# Fitting a minibinder to an HxlR-family regulator

A tryptophan, set just after a proline in a helix near the start of the chain, is the landmark of this site. The target is a bacterial transcriptional regulator of the HxlR family, and the binder is a 72-residue helical miniprotein. All structures and outcomes here come from computation, so experiments could tell a different story.

Target sequence: MLKDVTSPWGVLLLIVLMGDVRRFSELRRMVGGVSEKMLSQTLKRLEAHGLVHRKSYETVPPHVEYSLTPLGRIVGERVEALADCIDTILPDILDARRSPPSPKHAYPDLASTDDPVTRL

Starting binder: SRKSSRERLIEALKAALGDPELYKLWTSLTERAEKEIEKSGLSPEELIIKRIEIYAGIPLVLIRWDRRERAQ

Each variant makes its changes to the incumbent, the best design so far, and is compared with it.

## 1. G57V

What does G57V do in the binder's third helix? It is predicted to boost binding. Glycine only grazes target Leu82 and Ile86, whereas valine packs against both, probably filling a hydrophobic gap. This variant becomes the incumbent.

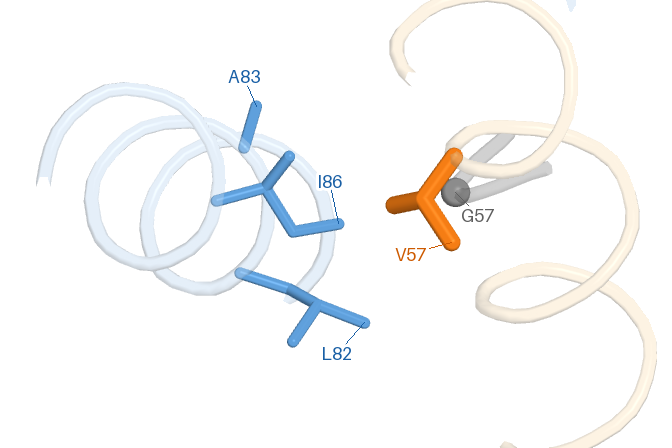
G57V beside target Leu82, Ala83 and Ile86, with the old side chain gray, the new one orange and target residues blue. Here and below, any dashes link polar atoms that lie close in one sampled model; the description keeps to bonds found in a majority of the models.

## 2. I10L, Y55F, R68K

How do I10L, Y55F and R68K fare together? Predicted affinity holds about level, and the incumbent stays. Binder Leu10 keeps target Ile15 and Val16 but loses Leu12. Binder Phe55 covers the same target residues as tyrosine, and Lys68 preserves the salt bridge to target Asp95. These conservative changes seem to reproduce most of the old interface.

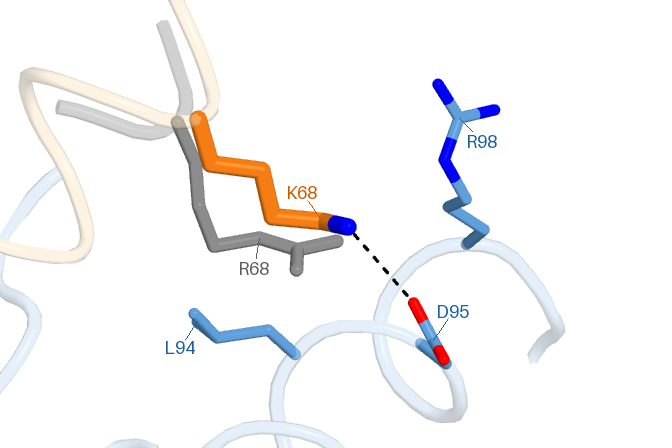
R68K near target Leu94, Asp95 and Arg98.

## 3. R68M

What follows from R68M alone? Predicted binding is essentially unchanged, so it is not kept. Methionine gives up the salt bridge to target Asp95, but it still touches Leu94 and packs against Arg98, whose charge opposes an arginine's approach. These effects may cancel.

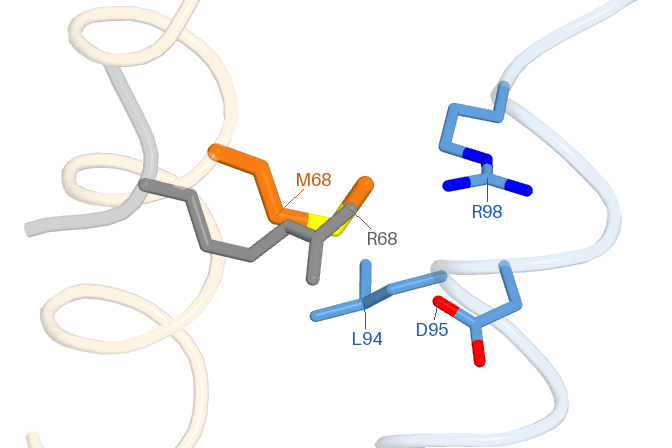
R68M alongside target Leu94, Asp95 and Arg98.

## 4. I48F, R68Y

What happens with I48F and R68Y? Predicted affinity rises sharply, making this the incumbent. The binder shifts, and position 48 moves its contact from target Leu2 to Val5. Binder Tyr68 packs on target Leu94 and hydrogen-bonds to its backbone, while both the Asp95 salt bridge and the like-charge encounter with Arg98 disappear. Either ring, or both, could be responsible.

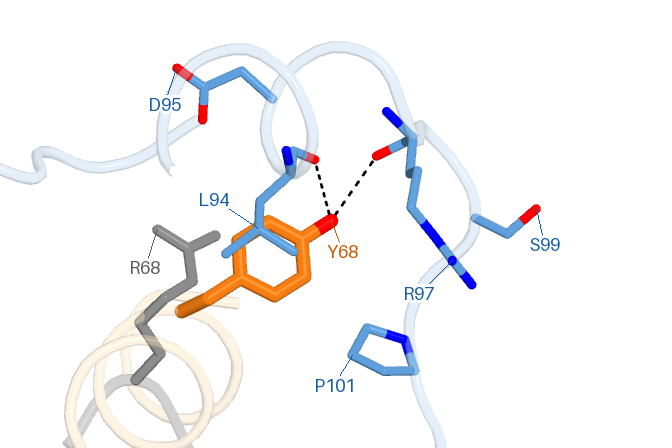
R68Y with target Leu94, Asp95 and Arg97, the old binder laid onto the new pose.

## 5. W26F, W65L

Where do W26F and W65L lead? They bring a large predicted loss and are dropped. The smaller side chains still reach their target partners, Pro8 for position 26 and Leu94 for position 65. However, the binder moves, and its Tyr23 leaves target Pro8. Lost bulk may loosen the fit, though this variant cannot say at which position.

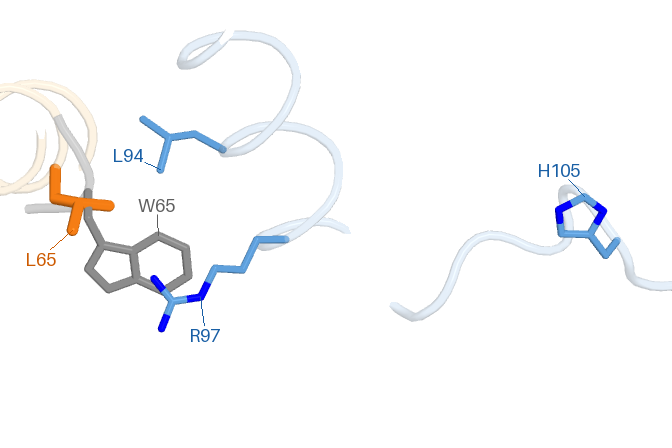
W65L near target Leu94, Arg97 and His105.

## 6. S5A

What is the effect of S5A in the first helix? It gives a predicted gain and joins the incumbent. Serine's hydrogen bonds to target Asp84 and Asp87 give way to alanine packing on Glu80. The binder resettles, and its Arg8 gains a salt bridge to target Asp84. That pairing, along with alanine's preference for helices, may outweigh the lost bonds.

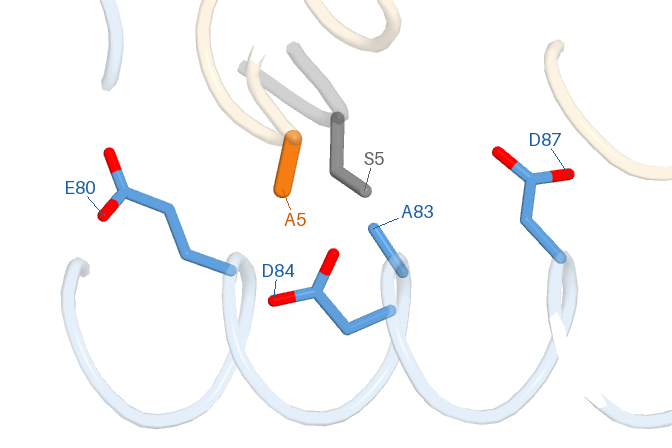
S5A among target Glu80, Ala83, Asp84 and Asp87.

## 7. W26F, E53F, R64M

How does the binder respond to W26F, E53F and R64M? Predicted affinity falls steeply, and no reliable binding arrangement emerges. In the incumbent, which stands, Trp26 touches target Pro8 and Val11, while Glu53 and Arg64 form salt bridges with target Arg78 and Asp87. The variant shrinks the ring and removes both charges, so the blame cannot be apportioned here.

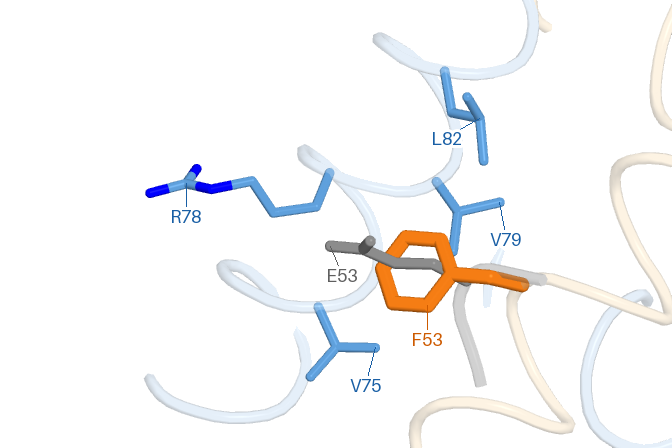
E53F with target Val75, Arg78, Val79 and Leu82.

## 8. R6Y, K14W

What comes of R6Y and K14W? The pair is predicted to diminish binding greatly and is discarded, its placement on the target uncertain. Binder Arg6 normally pairs with target Glu80, and binder Lys14 hydrogen-bonds to the backbone of target Met30. Rigid, neutral rings may be poor substitutes for these flexible, charged side chains.

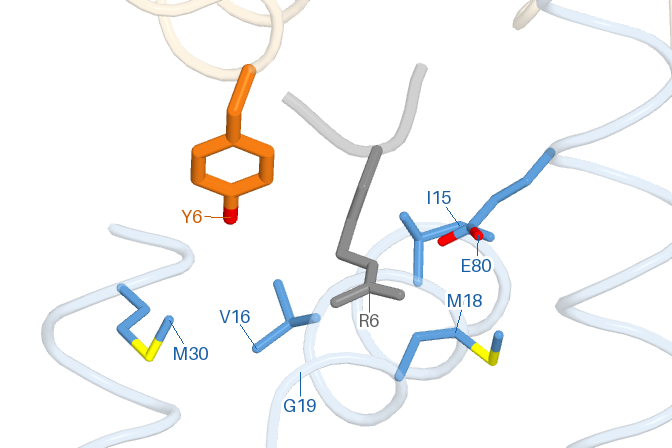
R6Y near target Ile15, Met18 and Glu80, the variant laid onto the earlier design's pose.

## 9. R64M

What does R64M do by itself? It causes a large predicted loss, leaving the incumbent in place. Methionine packs against target Ile86, Asp87 and Leu90 but cannot form arginine's salt bridge with Asp87. Extra packing apparently fails to repay that charge pair, in contrast to the even trade from the same substitution at binder position 68.

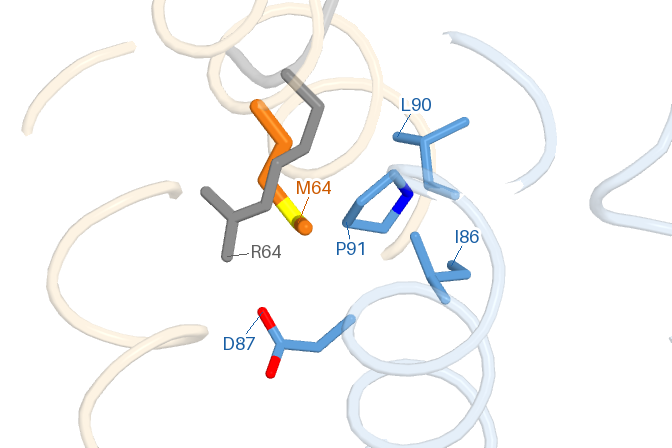
R64M beside target Ile86, Asp87, Leu90 and Pro91.

## 10. W26F

And W26F on its own? Predicted affinity drops a long way, so tryptophan stays. Phenylalanine retains target Pro8 but misses Val11, and as the binder shifts, its Leu9 leaves target Val79 and Glu80. The larger ring in the second helix seems to steady the whole interface. This change could account for the losses in variants 5 and 7.

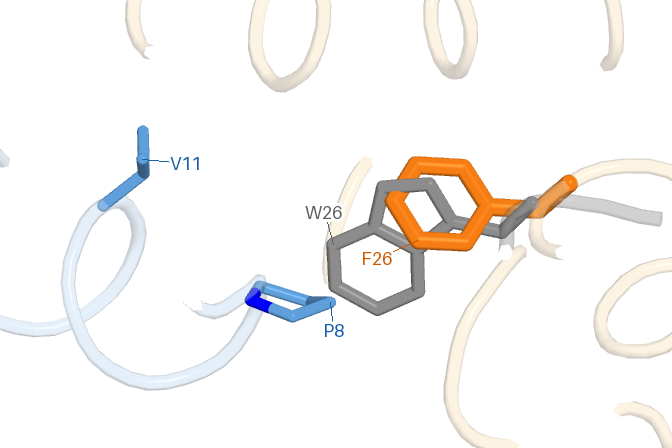
W26F against target Pro8 and Val11.

## 11. G18S, W26F, K35R

How do G18S, W26F and K35R perform as a set? They are predicted to diminish binding severely and are not kept. Binder positions 18 and 35 make no consistent target contact before or after. Binder Phe26 again lacks target Val11, and binder Leu9 again loses target Val79 and Glu80, pointing to W26F as the likely cause.

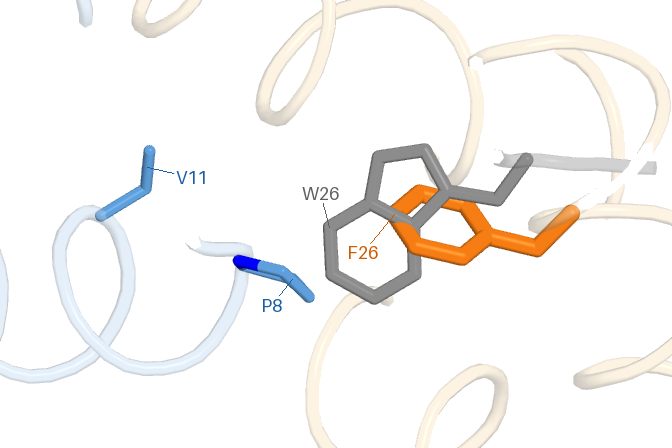
W26F next to target Pro8 and Val11.

## 12. E34D

What difference does E34D make? Predicted affinity scarcely moves, and the incumbent remains. Binder Glu34 only brushes target Met1 and Leu2, and the shorter aspartate has no lasting contact. There is probably little to lose at this edge.

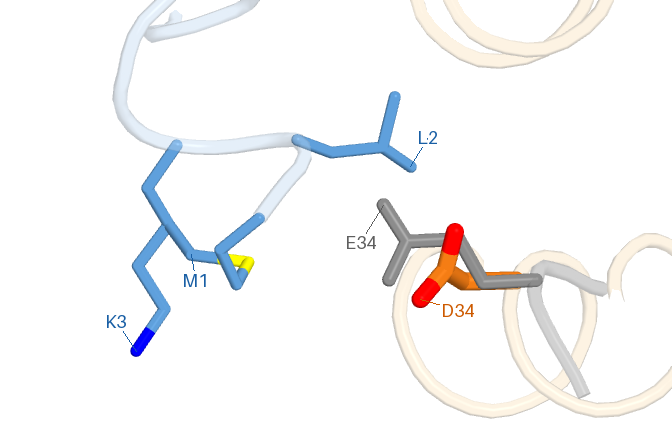
E34D near target Met1, Leu2 and Lys3.

## 13. L17F, E31K, L47K

What results from L17F, E31K and L47K? The predicted loss is large, with no dependable model of the complex, so the variant is set aside. Binder Leu17 lies against target Pro8 and Trp9, whereas binder Glu31 barely reaches target Lys3 and position 47 has no regular partner. Phenylalanine may crowd the target's rings, or the new Lys31 may repel target Lys3, but neither is tested alone.

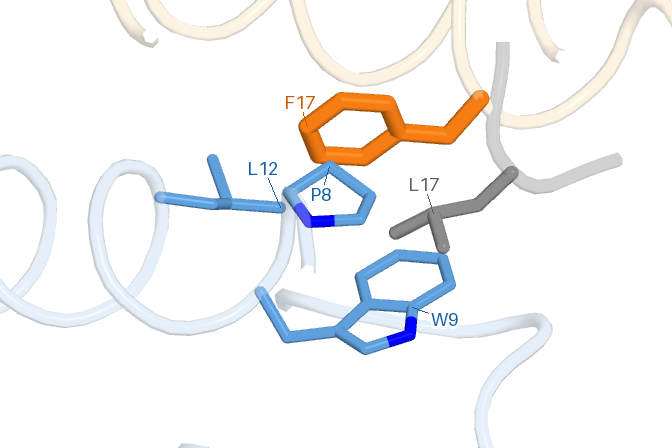
L17F beside target Pro8, Trp9 and Leu12.

## 14. I10L, E53D

What is the outcome of I10L with E53D? Predicted affinity falls heavily, the binder finds no convincing position, and the incumbent holds. Leucine at binder position 10, facing target Leu12, Ile15 and Val16, is tolerated in variant 2, so suspicion falls on E53D. Aspartate keeps the charge but may be too short to pair with target Arg78 and pack on Val79.

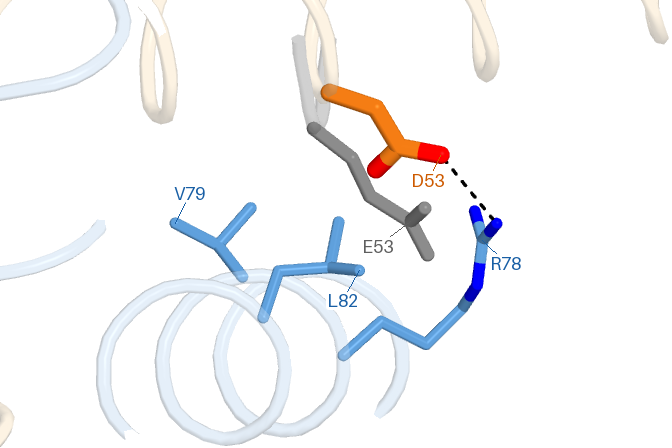
E53D with target Arg78, Val79 and Leu82.

## 15. E53F

How does E53F fare alone? It produces a large predicted loss and is dropped. Phenylalanine keeps the packing on target Arg78 and Val79 and adds Leu82, but the salt bridge to Arg78 goes and the binder shifts. Together with variant 14, this suggests that the position needs both negative charge and glutamate's reach.

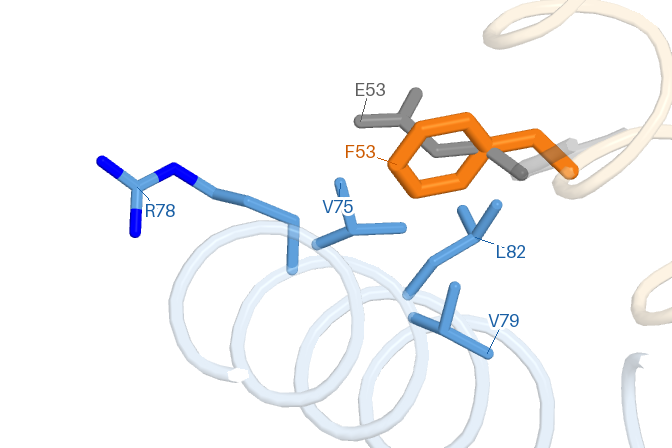
E53F among target Val75, Arg78, Val79 and Leu82.

## 16. L13V, L47K, V61I

What do L13V, L47K and V61I deliver? Predicted affinity rises, and all three enter the incumbent. Binder Val13 keeps target Leu12 but releases Val11, binder Ile61 stays on target Ile86, and binder Lys47 has no steady partner. Elsewhere, binder Lys14 gains a hydrogen bond to the backbone of target Val31, while some packing is traded. The contacts do not single out a responsible change.

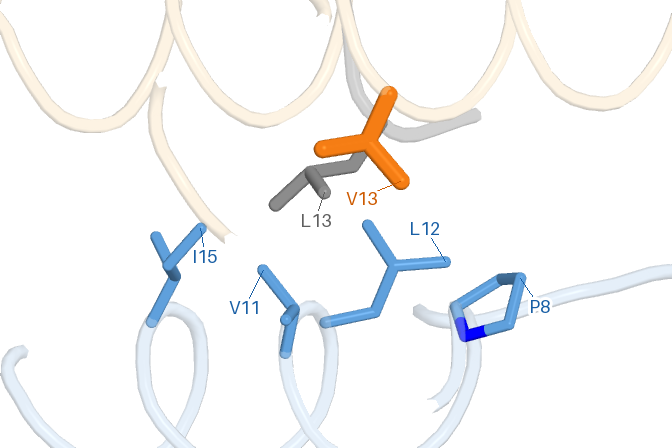
L13V near target Pro8, Val11, Leu12 and Ile15.

## 17. R6P, I10Y, R32L

Where do R6P, I10Y and R32L take the design? They are predicted to diminish binding substantially, so the incumbent stays. Proline at binder position 6 forfeits the salt bridge to target Glu80 and may distort the first helix. Binder Tyr10 hydrogen-bonds to the backbone of target Met30, but binder Lys14 loses its own bond there as the binder moves. Position 32 has no stable target contact either way.

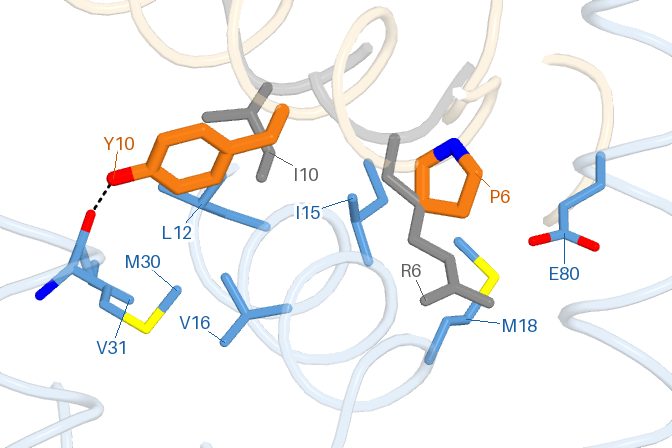
R6P and I10Y with target Leu12, Ile15, Val16, Met18, Met30 and Glu80.

## 18. R6Y, R32E, F48G

What happens under R6Y, R32E and F48G? Predicted affinity plunges, no trustworthy arrangement is found, and the variant is discarded. Binder Arg6 can no longer supply a charge to target Glu80, and glycine removes the ring that now rests on target Leu2, His49 and Leu51. Either could be costly, while binder Arg32 has no steady target contact to lose.

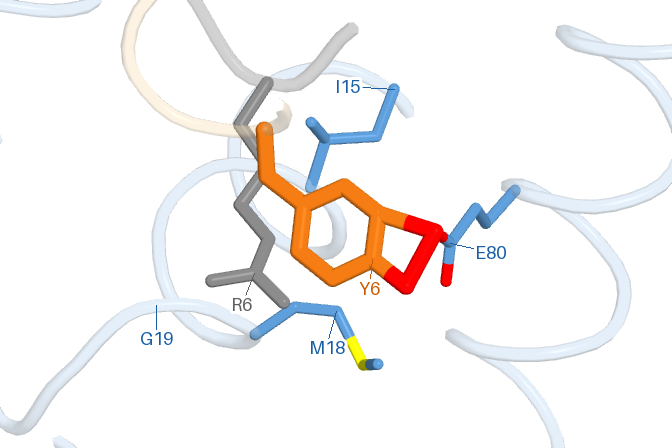
R6Y beside target Ile15, Met18, Gly19 and Glu80.

## 19. E46H

What does E46H bring? A large predicted loss follows, and the incumbent is retained. Binder Glu46 forms a salt bridge with target Arg78, whereas histidine makes no persistent target contact. That arginine appears to favor a second acidic partner alongside binder Glu53.

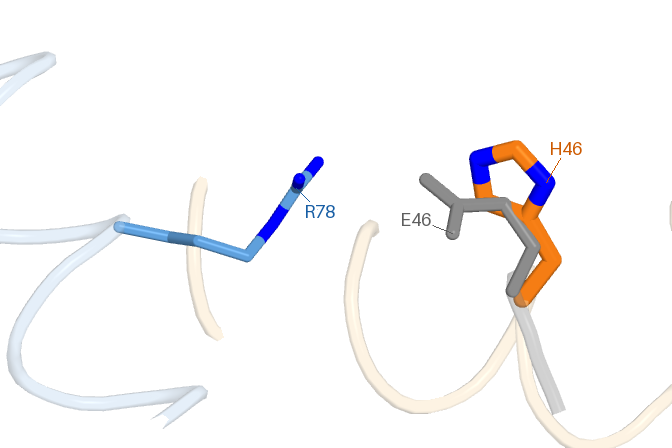
E46H near target Arg78.

## What the predictions favor

The best design is variant 16, which carries S5A, L13V, L47K, I48F, G57V, V61I and R68Y. Its modelled interface is confident, and it is predicted to bind far better than the start.

Final binder: SRKSARERLIEAVKAALGDPELYKLWTSLTERAEKEIEKSGLSPEEKFIKRIEIYAVIPLILIRWDRYERAQ

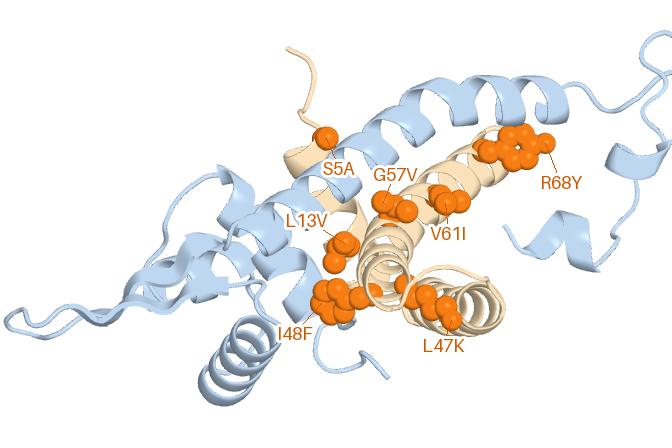
The final complex, target pale blue and binder pale orange, with side chains that differ from the start as orange spheres.

The predictions favor a hydrophobic interface flanked by specific charge pairs. Single changes give the firmest guidance: binder Trp26 against target Pro8, Val57 against target Leu82 and Ile86, Ala5 by target Glu80, glutamates at 46 and 53 for target Arg78, and Arg64 for target Asp87.

Combined changes lend weaker support to aromatic rings at binder positions 48 and 68, and to keeping Arg6 for target Glu80 and Lys14 for the target backbone at Met30 and Val31. Aliphatic side chains at binder positions 10, 13, 17 and 61 complete the packing.

The predictions argue against shrinking binder Trp26, removing the charges at 46, 53 or 64, and probably shortening Glu53. Not every polar contact is needed, since Ser5's hydrogen bonds and Arg68's salt bridge can go, but added packing does not make up for the charge at 53 or 64.